The target is a UspA domain-containing protein from Nitrososphaerota.

Target sequence: MMFSKMLTRILVPYDGSKYSVKALTKAMELSHNLDSEIFLFTVVYVDYISPPGMLGFTRTKSEKEVIKKWTESVKADAEKMLKLAVKRCEEKGISASYNITQGNIANEILSFAKRKRISLIVIGSHGLHGIGKLKTLGSVSRRVSEQAKCPVLLVR

Starting nanobody: QVQLVETGGGLVQPGGSLRLSCTASGFTFINKAMYWVRQAPGKGLEWLSEIRAKDGSTSYADSVKGRFTISRDNAKNTLYLQMNSLQPDDTAVYFCAKLYLDLGGGITLHLYWGQGTQVTVSS

Here is the predicted structure of the unmutated complex.
């Protein structure tokens, strides 16, 4: 059908875990058959607690600068990771780009998917960081699969 | 449980040297980036130094570059800060810190602190 000419826009939330690497691998396999573009996307969420002896949750200007430095360090590492992942896609003839944002992880994924008119989200079934070795669907992948306005492929 | 305990603070004269230690427990020390920060009286928190886990590379705030050296002994789960040419402006509570990265659809940055050790630079 002529309608199959639409470029598929595939979003891969990517954090460098084995689960996100598997998701990218699956997205690249699908891209062979879909004539698609891959959007690699990393969200950094900062869960900061003030040191002992500081009052409440009030943050000073210097505390904000410290948090900024740590966040920028994490983003710099994420950018190196993402550049390598984009290079992998390009070496296989697959169009790819990356973006890094800061905020609530599921919310940013859903917002990006809407803004970029993503046609498929391919996301790993992220477990907790291996404690107890229980395999459970992570809260991010659950929220994304429940709230996305496009198909979501959960990769195990 | 994660625990960071700083030691080695004290009173030192201007121009003097001091070595701080931070003993870590409750996590795998060798594969974590570690940090030193300080809080001077009446001031906010100041980042001082980082030592990365993967390549052992270090970085420093301009205020301490050339005077302070961060290092680690992974066999002893201990982080160090060698402080030379100390001045009154270096008077502060010094904290070691650990960033914890949690991977789950994205990257969550958590921060853990020790209790701190007082350094006082005065004649």
């Amino acid at each position: 059908m002529m309608f199959s000419k639409m470029l598929t826009r595939i979003l891969v939330p990517y954090d460098g875990s084995k689960y996100s690497v598997k998701a990218l691998t699956k997205a690249m396999e699908l891209s062979h058959n879909l004539d698609s573009e891959i959007f690699l996307f990393t969200v950094v969420y900062v869960d900061y607690i003030s040191p002992p002896g500081m009052l409440g949750f009030t943050r000073t200007k210097s505390e904000k600068e410290v948090i900024k430095k740590w966040t920028e360090s994490v983003k710099a590492d994420a950018e190196k990771m993402l550049k390598l992942a984009v290079k992998r896609c390009e070496e296989k003839g697959i169009s790819a780009s990356y973006n890094i944002t800061q905020g609530n992880i599921a919310n940013e994924i859903l917002s990006f998917a809407k803004r970029k008119r993503i046609s498929l989200i391919v996301i790993g079934s992220h477990g907790l960081h291996g404690i107890g070795k229980l395999k459970t669907l992570g809260s991010v992948s659950r929220r994304v699969s429940e709230q996305a306005k496009c198909p979501v492929l959960l990769v195990r | 449980q994660v625990q960071l305990v700083e030691t080695g603070g004290g009173l030192v004269q201007p121009g003097g040297s001091l070595r701080l230690s931070c003993t870590a427990s409750g996590f795998t020390f060798i594969n974590k980036a570690m940090y030193w920060v300080r809080q001077a009286p009446g001031k906010g928190l100041e980042w001082l130094s980082e030592i990365r886990a993967k390549d052992g590379s270090t970085s420093y705030a301009d205020s301490v570059k050339g005077r302070f050296t961060i290092s680690r002994d992974n066999a002893k789960n201990t982080l160090y800060l060698q402080m030379n040419s100390l001045q009154p402006d270096d008077t502060a509570v010094y904290f070691c810190a650990k960033l914890y990265l949690d991977l789950g659809g994205g990257i969550t940055l958590h921060l853990y602190w020790g209790q701190g050790t007082q350094v006082t630079v005065s004649s």

All structures and binding effects here are computed estimates, untested by experiment.

The first mutant carries L111→H in the binder's CDR3 (numbering is sequential along each chain), where leucine rests against target Y48 and W70. Predicted engagement with the target fades. No reliable pose emerges, but polar histidine probably suits these aromatic neighbors less well than a hydrocarbon does.

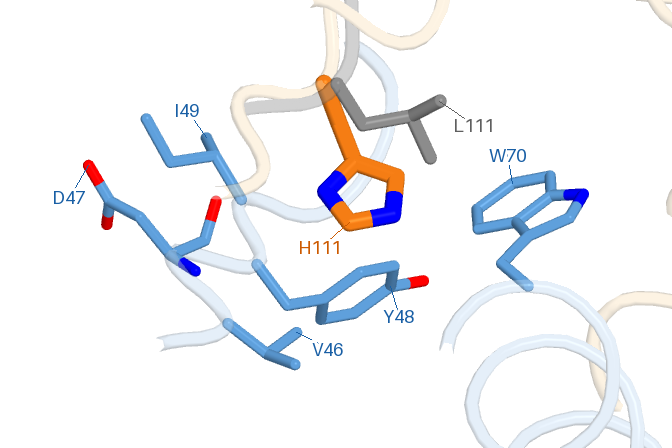
L111→H near target Y48 and W70, with the old side chain gray, the new orange and target residues blue. Throughout, dashed lines are the polar contacts of just the one model drawn; a bond that most other predictions lack is treated as absent in the text.

L109→Y alters a CDR3 residue that pairs its backbone with target Y45 and D47 and touches V46, W70 and V74. Against the baseline, the mutant is at a large predicted disadvantage. Its placement is uncertain; the tyrosine ring may be too bulky for this hydrophobic pocket.

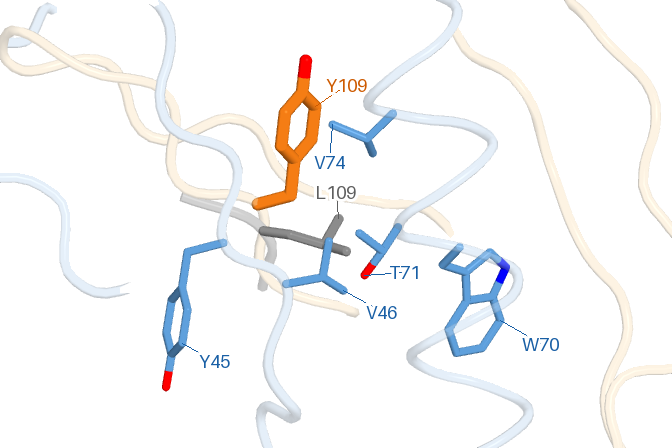
L109→Y among target V46, W70 and V74.

G104→H adds a side chain where the CDR3 backbone hydrogen-bonds to target D15. The mutant is expected to keep roughly the baseline's affinity. Histidine preserves the bond and reaches target G127 and H129, apparently to little profit, so glycine stays.

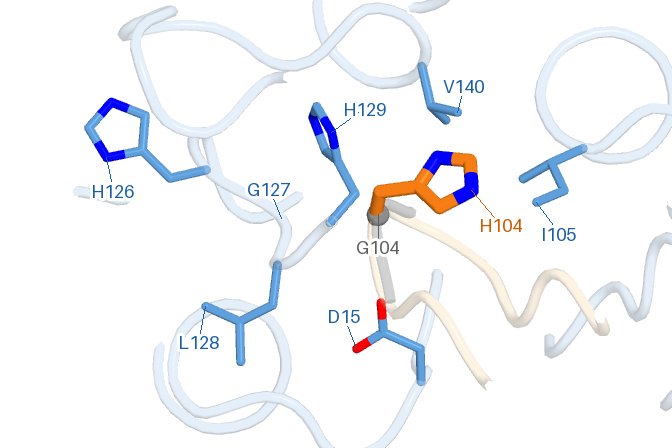
G104→H near target D15, G127 and H129.

L109→I reshapes the leucine lying against target V46, W70 and V74. Given this swap, modeled binding rises, and the mutant becomes the baseline. Isoleucine keeps the backbone pairing and meets target V44, V46 and V74, while binder Q39 and F95 pick up target M54 and P51. Its β-branch plausibly favors the extended backbone that strand pairing requires.

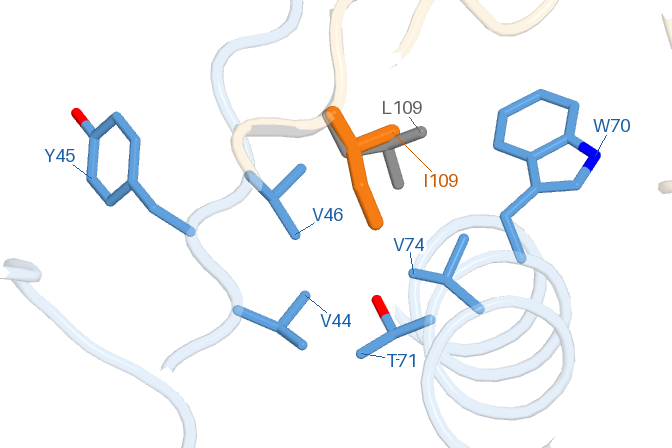
L109→I among target V44, V46 and V74.

L111→I makes the same exchange beside target Y48 and W70. The swap seems to help predicted binding greatly and is carried forward. The partners are unchanged, so contacts alone do not explain the gain; isoleucine may fit the rings better or steady the neighboring strand.

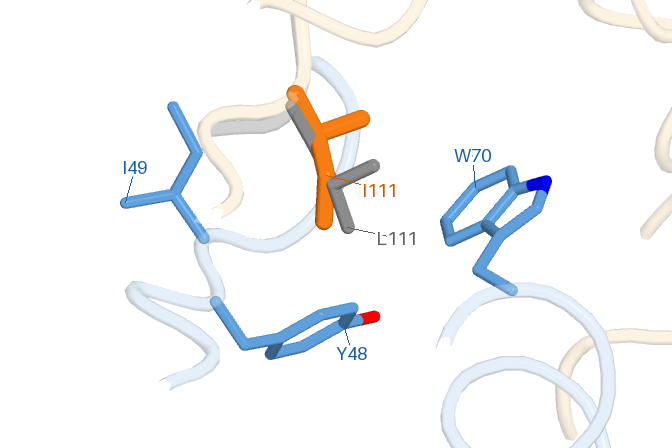
L111→I beside target Y48, I49 and W70.

K32→R changes a CDR1 lysine with no lasting target contact. The model suggests that affinity stays about where it was. Arginine likewise finds no steady partner, which may account for the tie, and lysine is retained.

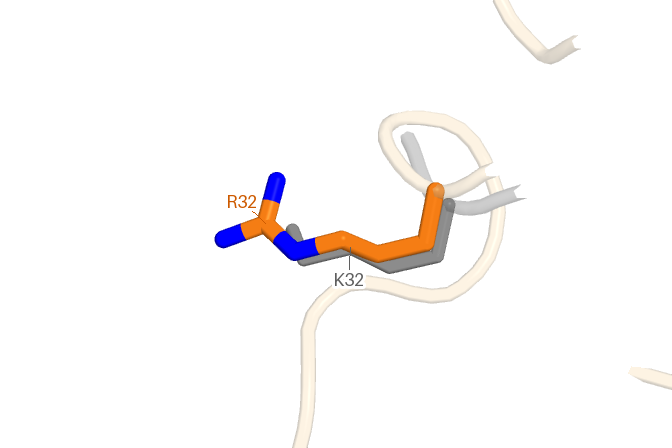
K32→R, with no target residue close enough to draw.

H110→R replaces a CDR3 histidine that touches and hydrogen-bonds to target D47. Computed engagement weakens, leaving the baseline in place. Arginine forms a salt bridge with D47, but binder A97 loses contact with target W70. The new charge pair may not repay the cost of ordering and desolvating a long side chain.

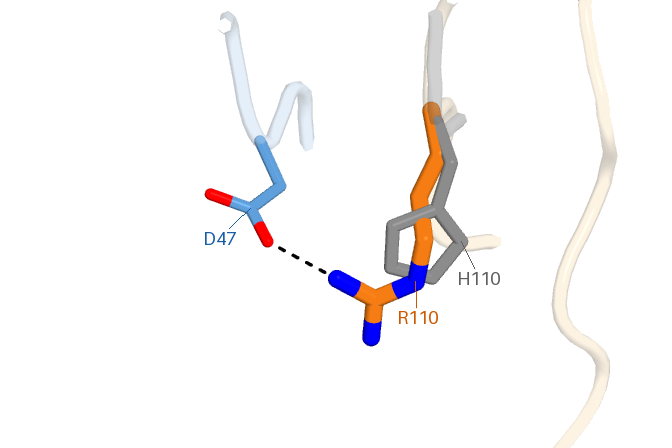
H110→R beside target D47.

A97→M enlarges an alanine at the base of CDR3 that touches target W70. The predicted advantage goes to the baseline. Methionine still meets W70, and binder L45 gains target E63, but the longer side chain probably crowds the tryptophan.

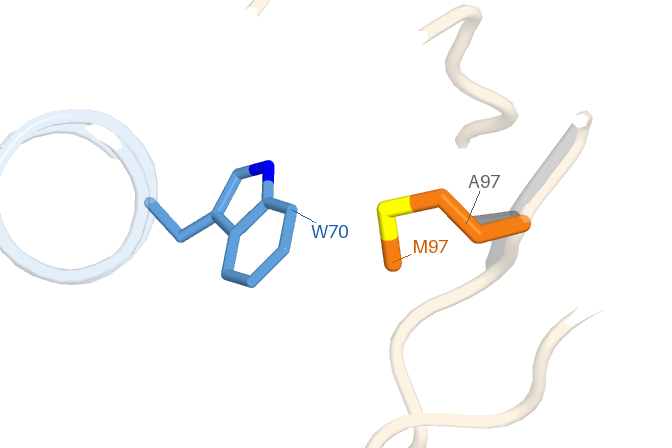
A97→M beside target W70.

L99→V shortens another CDR3 residue lying against target W70. The mutant is expected to lose affinity and is set aside. Valine still reaches the ring, whereas binder A97 no longer does, suggesting that leucine's length helps keep W70 seated.

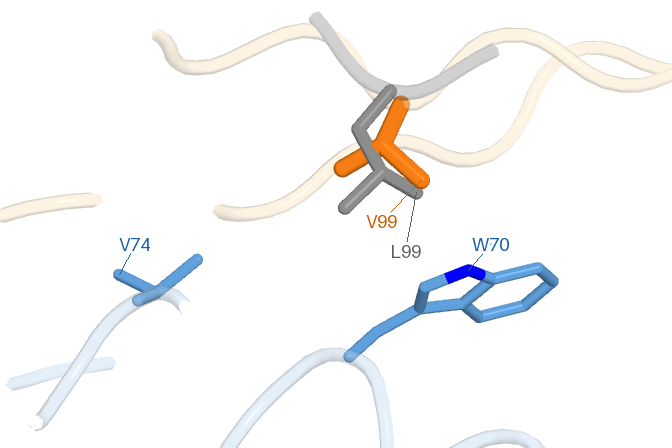
L99→V near target W70 and V74.

Y35→L and I109→R come together. In CDR1, Y35 leans on target W70, while binder I109 contacts target V44, V46, T71 and V74 alongside its backbone pairing. Modeled binding drops sharply, and no dependable pose is found. A charge forced among valines is a likely cause, although neither swap is tested alone.

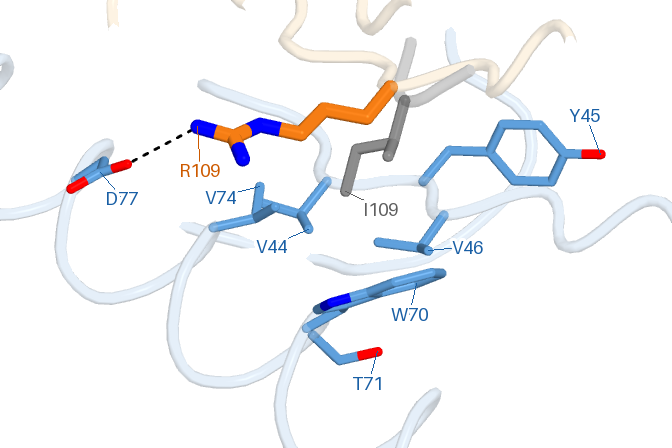
I109→R among target V44, V46, T71 and V74.

The next mutant pairs R52→W with H110→R. In CDR2, R52 hydrogen-bonds to target S73 and forms a salt bridge with D77; binder H110 bonds to target D47. The pair looks about neutral in the prediction and is not kept. Tryptophan only grazes S73, R110 pairs with D47, and binder E50 gains a salt bridge to target K69. Contacts around target W70 also shift, so gains and losses may cancel.

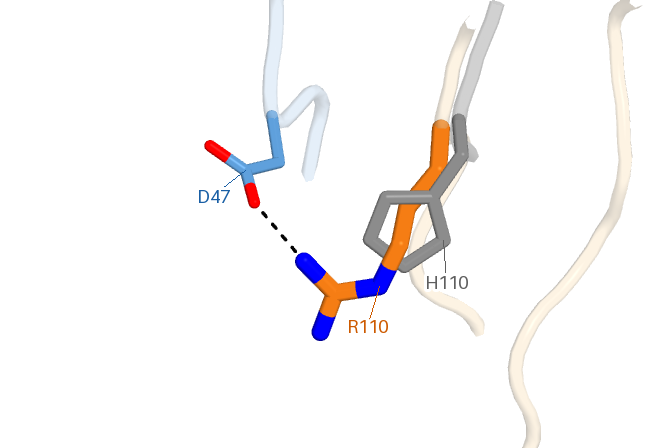
H110→R in the double mutant, beside target D47.

R52→K keeps the positive charge facing target S73 and D77. The model leaves affinity essentially where it was, and arginine stays. Lysine merely brushes both residues, which suggests that arginine's polar bonds here contribute little on balance.

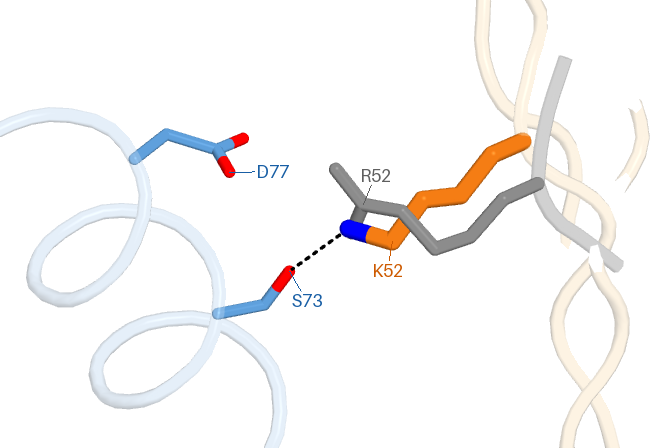
R52→K near target S73 and D77.

F29→G removes a CDR1 ring that has no steady target contact. Predicted engagement intensifies, making this the new baseline. Glycine has no steady partner either, but binder K32 and A33 now touch target W70, and binder Y35 hydrogen-bonds to it. Contacts with target S62, K69 and S73 are lost. The benefit is probably indirect, with a more flexible CDR1 settling against W70.

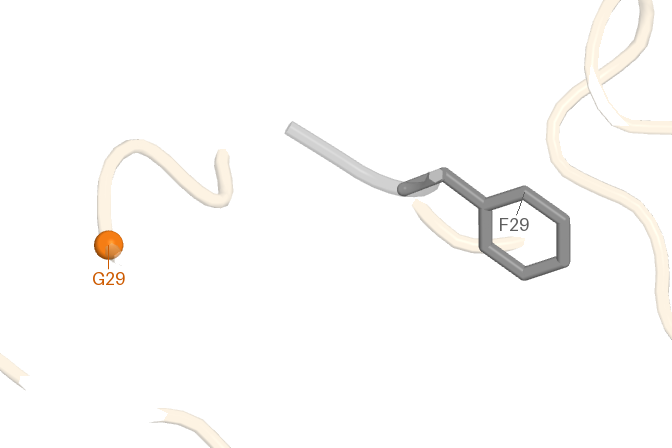
F29→G, with the old binder laid onto the new pose and no target residue close enough to draw.

G106→M changes a CDR3 glycine that lightly touches target D15, V43 and I105. The computed comparison favors the baseline. Methionine lies against the target's V43, I105 and I109, but binder T108 loses target Y45. Accommodating a side chain may strain the glycine-rich turn and outweigh the added packing.

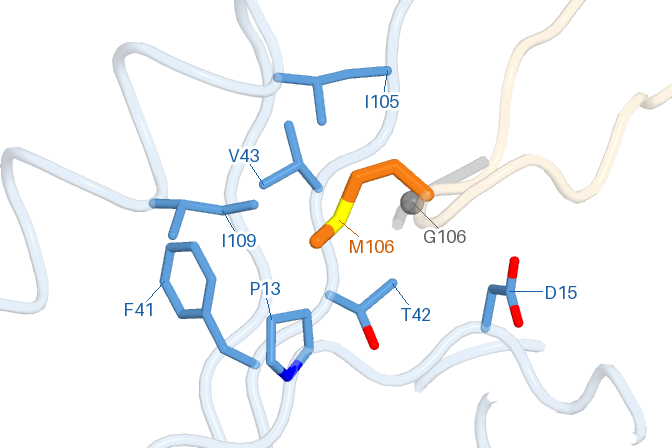
G106→M near target V43, I105 and I109.

K32→R and H110→R are now combined on the baseline carrying G29, where K32 touches target W70 and H110 bonds to target D47. The mutant is expected to gain affinity, and both swaps are kept. R32 hydrogen-bonds to target S73 and forms a salt bridge with D77, while R110 forms one with D47. Singly, before F29→G, the first swap is neutral and the second unfavorable. A rearranged CDR1 may now bring R32 within reach of partners, but neither swap is isolated on this baseline.

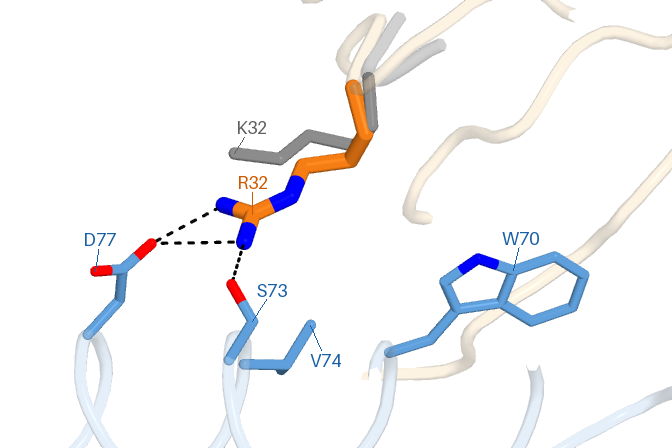
K32→R near target W70, S73 and D77.

This last mutant is the best overall. It carries F29→G, K32→R, L109→I, H110→R and L111→I, and its predicted binding is far better than that of the starting nanobody.

Final sequence: QVQLVETGGGLVQPGGSLRLSCTASGFTGINRAMYWVRQAPGKGLEWLSEIRAKDGSTSYADSVKGRFTISRDNAKNTLYLQMNSLQPDDTAVYFCAKLYLDLGGGITIRIYWGQGTQVTVSS

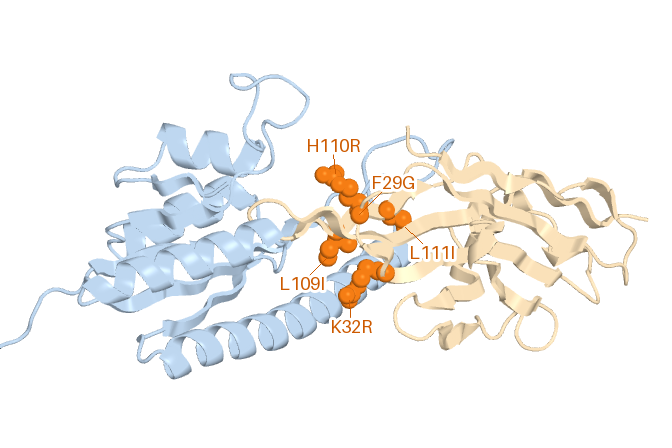
The final complex, with the target pale blue, the binder pale orange and side chains that differ from the start as orange spheres.

The predictions favor a binder whose CDR3 extends a target strand, with binder I107 and I109 pairing their backbones with target V43, Y45 and D47. Isoleucine does best among the residues tried at binder positions 109 and 111, facing the target's valines and its Y48 and W70, respectively. Binder glycines 104 to 106 offer backbone hydrogen bonds to target D15. Binder Y35, W47 and L99 surround target W70 with aromatic and aliphatic surface, while framework L45, F95 and W113 cover the region around target P51.

Among the polar contacts, the models favor arginines at binder positions 32 and 110, opposite target D77 and D47, when they come together and with glycine at 29. They disfavor a large ring or, probably, a charge at binder position 109, histidine at 111, added bulk at 97 or 106, and a shorter side chain at 99. An extra contact or salt bridge does not by itself improve predicted binding; it appears to help only when the surrounding loops can accommodate it.